The target is an SCP domain-containing protein from Adineta steineri.

Target sequence: MIHYDDDNDDDEEDDDDEDEGAQRCAEQMARTGKLEHSPAEMRNLGRQTLGENFSASFQSELTGEKMVRKWMKEGKRYMFGFDGRKDTENFTQSVWQASREIGVGRARSEDGNWWYGVVVFDPPGNIPNQYSNNVFLPADKA

Starting nanobody, numbered sequentially: DVQLQESGGGLVQAGGSLRLSCAASGSIRDFFETGWWRQAPGKEREFVARIDDDGEKTLADSVKGRFTISIDSAENTLALQMNRLKPEDTAVYYCFAEDDFVYWGQGTQVTVSS

Co-folded model of the target and the binder:
């Protein structure tokens, strides 16, 4: 009965850190073989669903550097000044000005052929109508 | 819906050479990696070679020094130059392209006669 009240000082904080959340998401992708956004509950640290970037790699290890390279490459398709599209969302989340903290997770499929990687972002980015204030040209600042 | 089409397979004598090509429906440079796998009868598909978007190449030990992988951006094709072919190189060769998904071609038969 009392655990609800006993957690009160920490009730506003997620019990999981960002790395644990990202790791759960990567492990699910590795189990299912589906590269898609994780369920919101899996990315929730108790109050807010985190932003999520994800990637997969066949046979080659998926390092943090490799994930960032793949996501930044989407920037070639992004039209600055406009809300992003699905095919640029990893880029815009990666450079989202308002996001402050990240969590990283990586998992390998059971057959060993695939690596899956997830980065979660707090606060989340890719919010409609907020791109012009959060995504800038490489040499520009607001 | 990326589509890949291999060409250049055929019958060649041991010691000979063959050049495979793979055409892509989209820009081949948009993939993070492209490459080749092969499958001999009764065996699992095995890695042959790959090249990433920075031009870094990886080849299987069994083909190092004999095979060369390259991208022709102007023709939008991936190539595999196979030299000093051995009967053990006999297989169906598959082109692959990878970003967050892997795409396979239909395969082209290479037969190396002794």
């Amino acid at each position: 009965m009392i655990h609800y009240d006993d957690d009160n000082d920490d009730d506003e904080e997620d019990d999981d850190d960002e790395d644990e959340g990202a790791q759960r998401c990567a492990e699910q992708m590795a189990r299912t073989g589906k590269l898609e956004h994780s369920p919101a509950e899996m990315r929730n640290l108790g109050r807010q669903t985190l932003g999520e970037n994800f990637s997969a790699s066949f046979q080659s290890e998926l390092t943090g550097e490799k994930m960032v390279r793949k996501w930044m490459k989407e920037g070639k398709r992004y039209m600055f000044g406009f809300d992003g599209r699905k095919d640029t969302e990893n880029f815009t989340q990666s450079v989202w000005q308002a996001s402050r903290e990240i969590g990283v997770g990586r998992a390998r499929s059971e057959d060993g052929n695939w690596w899956y990687g997830v980065v979660v972002f707090d606060p989340p980015g890719n919010i409609p109508n907020q791109y012009s204030n959060n995504v800038f040209l490489p040499a520009d600042k607001a | 819906d990326v589509q890949l089409q291999e060409s250049g397979g055929g019958l060649v004598q041991a010691g000979g050479s063959l050049r495979l090509s793979c055409a892509a429906s989209g820009s081949i440079r948009d993939f993070f990696e492209t490459g080749w796998w092969r499958q001999a009868p009764g065996k699992e598909r095995e890695f042959v070679a790959r090249i990433d978007d920075d031009g870094e190449k990886t080849l299987a030990d069994s083909v190092k020094g004999r095979f060369t992988i390259s991208i022709d951006s102007a023709e939008n094709t991936l190539a595999l130059q196979m030299n000093r072919l051995k009967p053990e190189d006999t297989a169906v060769y598959y082109c692959f392209a990878e970003d967050d998904f892997v795409y396979w071609g239909q395969g082209t038969q290479v037969t190396v006669s002794s």

All structures and outcomes here are computed predictions, not measurements.

## Design 1

What do R29D, D30N and D100N do? The binder's R29 and D30 lie by target K73, while its D100 touches target L35, hydrogen-bonds to S55 and A56, and salt-bridges K70.

Prediction: The design binds more tightly and becomes the running best. N30 rests against target R77, and N100 hydrogen-bonds to target S55, A56, W71 and E74. A neutral amide probably suits acidic E74 better than aspartate does, though no change is tested alone.

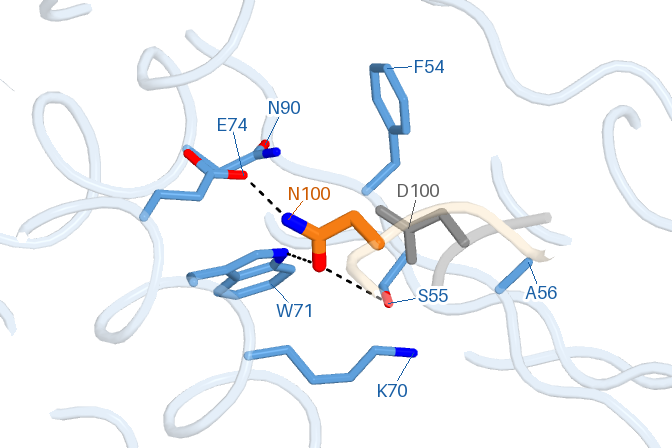
D100N near target S55, W71 and E74, with the old side chain gray, the new orange and target residues blue. Here and below, any dashes link polar atoms that lie close in one sampled model; the discussion ignores those that don't recur across predictions.

## Design 2

How do F32L and F96W fare? The binder's F32 lies against target helix residues K66, R69 and K70, and its F96 against target F58.

Prediction: Affinity is much lower, and the binder cannot be placed reliably. Leucine may cover the helix less well, or tryptophan may crowd F58.

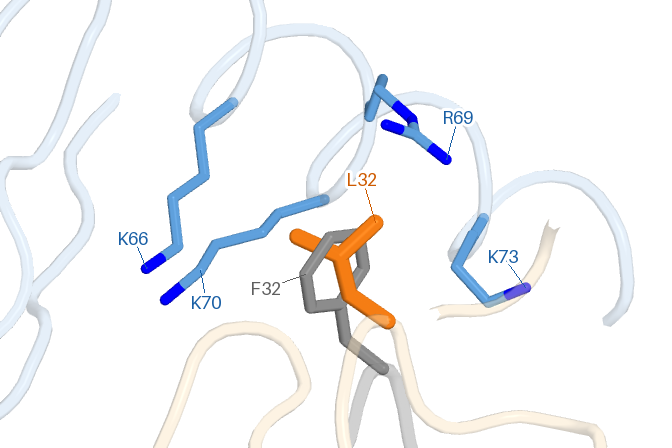
F32L beside target K66, R69 and K70.

## Design 3

What follows from F31I, D53V and E98R? Binder F31 grazes target K73, binder D53 has no stable contact, and binder E98 hydrogen-bonds to target S57 and salt-bridges K66 and K70.

Prediction: This is a far poorer binder, with no dependable pose. Arginine puts a positive charge where two target lysines pair with an acid, a plausible source of repulsion.

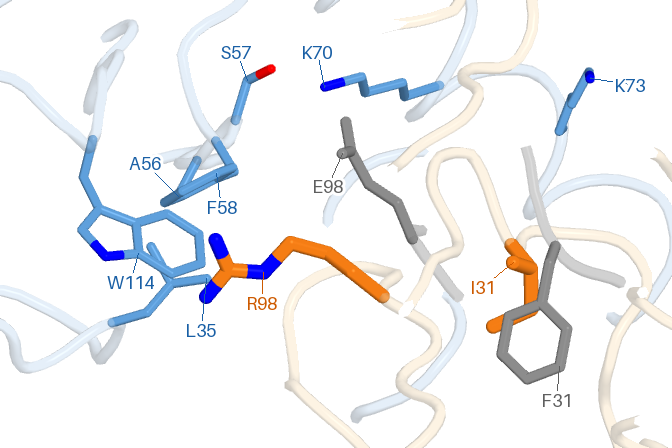
E98R and F31I with target S57, K70 and K73.

## Design 4

What about E98W, F101L and V102S, all in CDR3? E98 pairs with the target lysines, F101 meets target L35 and F54, and V102 meets target S57, F58 and W114.

Prediction: Binding is far weaker, and no clear pose emerges. Losing both the acid and some nonpolar surface may be responsible.

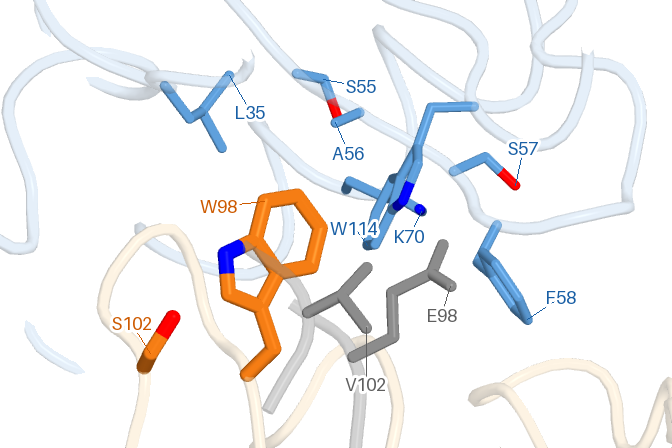
E98W and V102S near target S57, F58, K70 and W114.

## Design 5

What happens with D54E, F101Y and V102G? Binder D54 has no lasting contact, while F101 covers target L35 and F54, and V102 lies on the target's strands.

Prediction: Affinity is higher, and all three changes carry forward. E54 salt-bridges target R69, perhaps thanks to its longer reach. Y101 preserves the ring's packing, and G102 only brushes target W114, which binder F96 now meets. Framework W37 gains a hydrogen bond to target Q59.

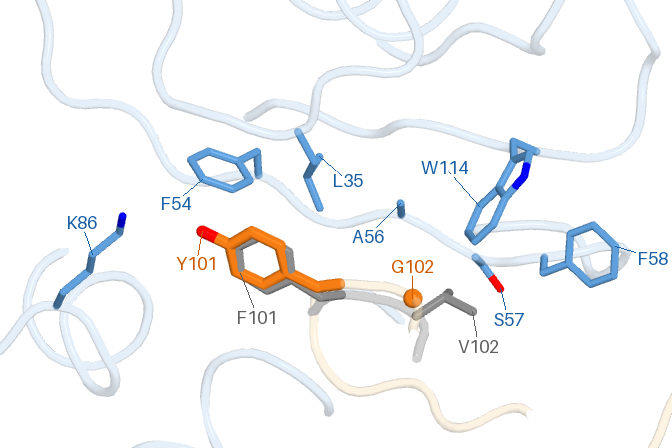
F101Y and V102G with target L35, F54 and W114.

## Design 6

How does CDR3 respond to F96V, D99M and N100Y? F96 contacts target F58 and W114, D99's backbone bonds to target K70, and N100 bonds to target S55, A56, W71 and E74.

Prediction: The design binds much more weakly and has no reliable placement. Tyrosine may be too large for N100's polar site, and valine too short to replace F96's ring.

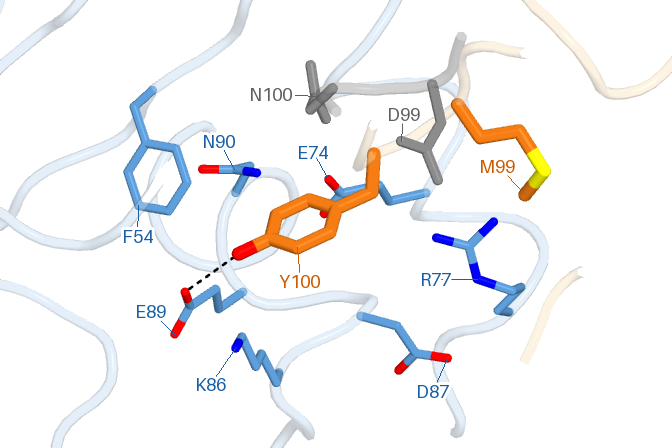
N100Y and D99M near target F54, E74 and R77.

## Design 7

What is the effect of E54Q, F96I and Y101F? Binder E54 pairs with target R69, F96 contacts target F58 and W114, and Y101 contacts target L35 and F54.

Prediction: Affinity falls sharply. Q54 holds target R69 by a hydrogen bond instead of a salt bridge, I96 scarcely reaches target F58, and F101 retains only target L35. Binder W37 loses its bond to target Q59. These losses probably add up.

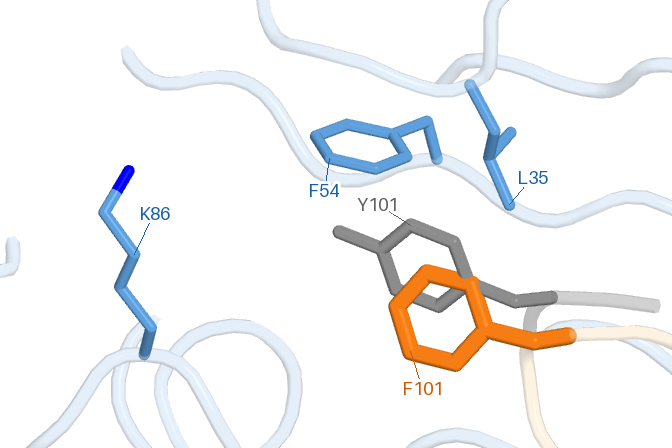
Y101F beside target L35, F54 and K86.

## Design 8

What do D52N and E56D do in CDR2, where neither original residue steadily touches the target?

Prediction: The result is a better binder and the new running best. Neither replacement makes a stable target contact, so the contacts do not explain the gain.

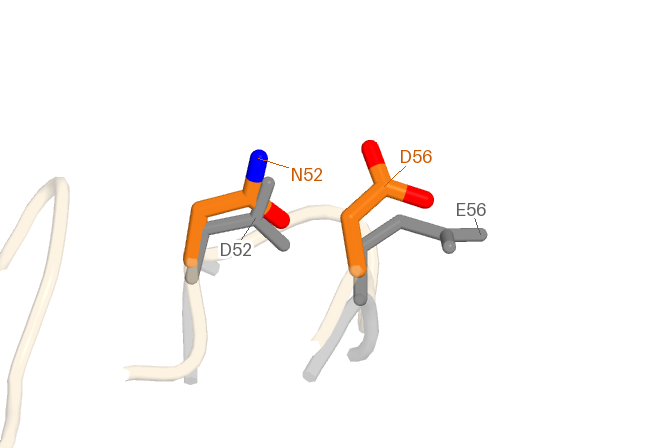
D52N and E56D, with no target residue near enough to draw.

## Design 9

How do F31Y, F32H and D99V fare? F31 grazes target K73, F32 spans target K66, R69 and K70, and D99's backbone bonds to that same K70.

Prediction: Binding is much weaker. Y31 gains a backbone bond to target K73, but H32 loses target R69 and V99 only skims target K70. Binder N100 trades target E74 for backbone-mediated bonds, and Y101 leaves target F54, suggesting that CDR3 sits less favorably.

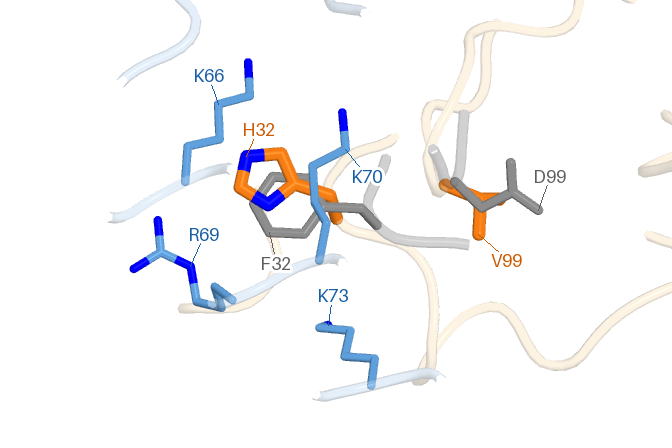
F32H and D99V along target K66, R69, K70 and K73.

## Design 10

What comes of F96G, E98Y and Y101A? F96 meets target F58 and W114, E98 bonds to target S57, F58, K66 and K70, and Y101 covers target L35 and F54.

Prediction: This binder is far poorer, and its pose is uncertain. Removing two packing rings and the central acid probably costs too much of the interface.

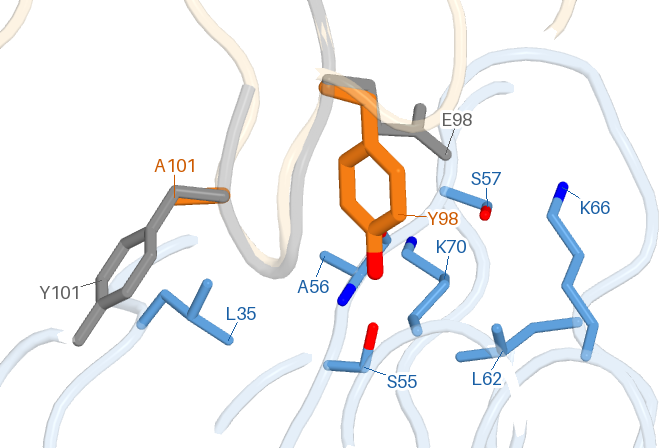
E98Y and Y101A laid onto the earlier pose, near target L35, S57, K66 and K70.

## Design 11

What about R50I, D53I and D99N? R50 hydrogen-bonds to target F58's backbone, D53 by now salt-bridges target R69 and K73, and D99's backbone bonds to target K70.

Prediction: Affinity is about the same, so the running best stands. The binder shifts, with I50 against target F58 and W114, I53 lacking a steady partner, and N99 brushing target E74 and D87. New nonpolar packing may offset the lost polar bonds.

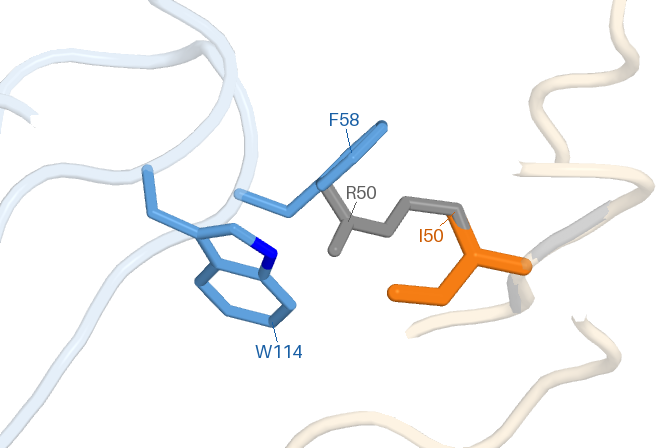
R50I by target F58 and W114, with the old binder laid onto the new pose.

## Design 12

What happens with D53P, N100G and Y101A? D53 pairs with target R69 and K73, N100 bonds to target S55, A56, W71 and E74, and Y101 meets target L35 and F54.

Prediction: The design binds far more weakly, without a trustworthy pose. All three side chains lose their interacting groups, and proline and glycine may also alter the loops' shapes.

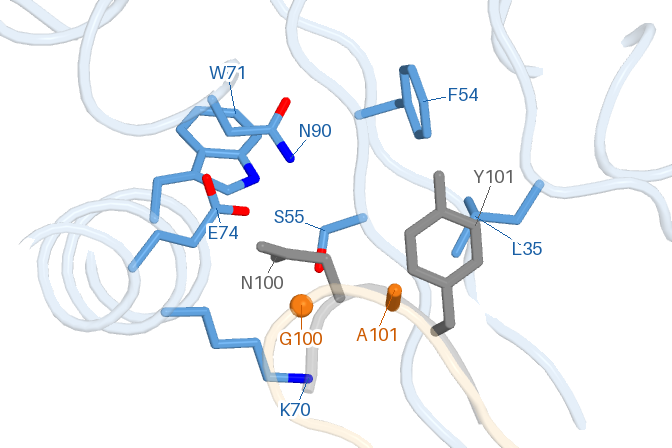
N100G and Y101A near target L35, F54, W71 and E74.

## Design 13

How do N100Y and Y101W fare? N100 occupies the polar site by target W71 and E74, while Y101 rests on target L35 and F54.

Prediction: Affinity is much lower, with no convincing placement. Both designs containing N100Y fare similarly, which suggests crowding or lost hydrogen bonds, although neither isolates that change.

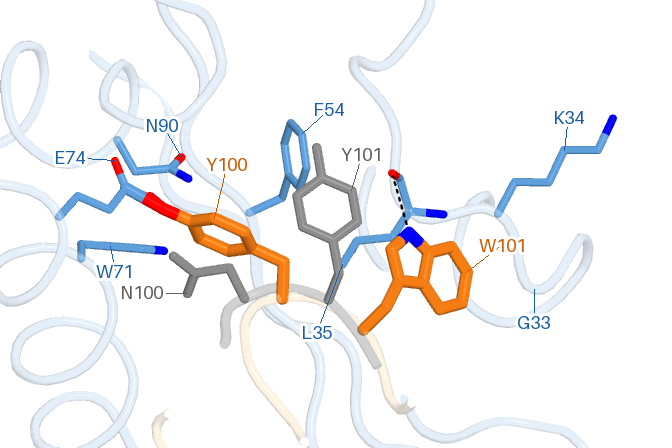
N100Y and Y101W among target L35, F54, W71 and E74.

## Design 14

What do F31L, F32H and R50Y do? F31 skims target K73, F32 lies along the target helix, and R50 bonds to target F58's backbone.

Prediction: Binding is essentially unchanged, and the running best is kept. In a shifted pose, L31 and H32 lack stable contacts, while Y50 packs against target F58 and W114. Binder D29 and E33 salt-bridge target R77 and K70, respectively. These gains may compensate for losing F32.

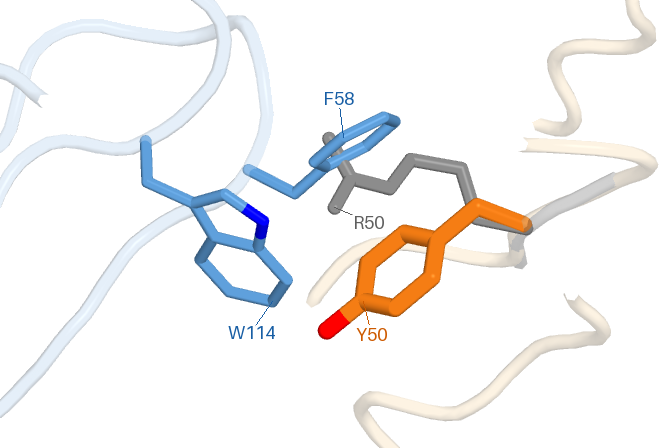
R50Y by target F58 and W114, with the old binder laid onto the new pose.

## Design 15

What follows from N30E, R50H and N100V? N30 touches target R77, R50 bonds to target F58, and N100 bonds to target S55, A56, W71 and E74.

Prediction: This is a poorer binder. The pose moves, E30 salt-bridges target R77, and H50 rests on target F58. V100 meets target F54, E74 and D87, but its side chain cannot hydrogen-bond, a loss that may outweigh the gains.

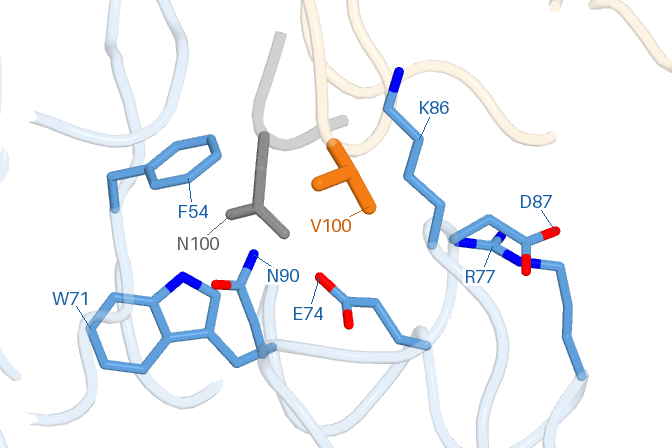
N100V near target F54, E74 and D87.

## Design 16

What is the effect of R50G, D99N and Y101F? R50 bonds to target F58, D99's backbone bonds to target K70, and Y101 covers target L35 and F54.

Prediction: Binding is far weaker. G50 and N99 have no steady partners, F101 keeps only target F54, and binder D53 loses its salt bridge to target R69. Unlike isoleucine or tyrosine at position 50, glycine offers no substitute packing, which may contribute.

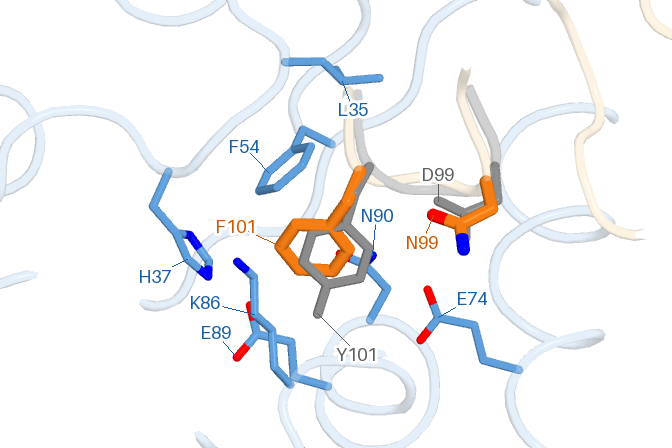
Y101F and D99N near target L35, F54 and E74, with the old binder laid onto the new pose.

## What this target wants

Design 8 is the best overall: DVQLQESGGGLVQAGGSLRLSCAASGSIDNFFETGWWRQAPGKEREFVARINDEGDKTLADSVKGRFTISIDSAENTLALQMNRLKPEDTAVYYCFAEDNYGYWGQGTQVTVSS

It carries R29D, D30N, D52N, D54E, E56D, D100N, F101Y and V102G. It is predicted to bind far more tightly than the start, with moderate confidence in the modelled interface.

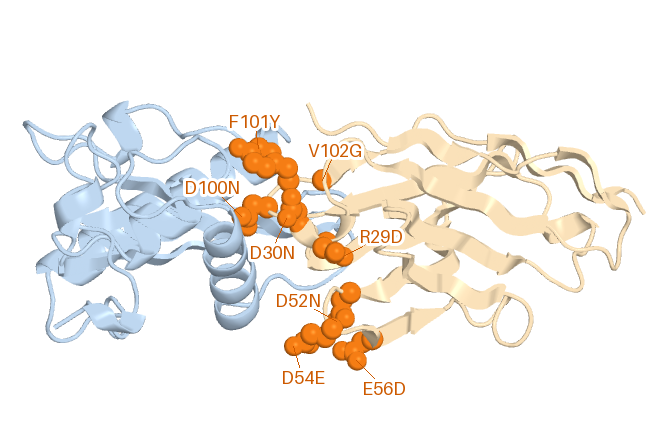
The final complex, with the target pale blue, the binder pale orange and changed side chains as orange spheres.

The predictions favor an interface centered on CDR3: an acid at binder position 98 for target K66 and K70, and a small neutral amide at 100 for target S55, W71 and E74. Rings surround this center, with binder W37, F96 and W104 on target F58, and binder Y101 on target L35 and F54. Along the target's basic helix, they favor phenylalanine at binder position 32 and acids at 53 and 54.

Binder position 50 appears to accept isoleucine or tyrosine with a shifted pose, and 102 can be glycine. The predictions disfavor designs that remove the acid at 98, put tyrosine, valine or glycine at 100, or replace F96 or Y101. Because changes always come in groups, each single-position preference remains an inference.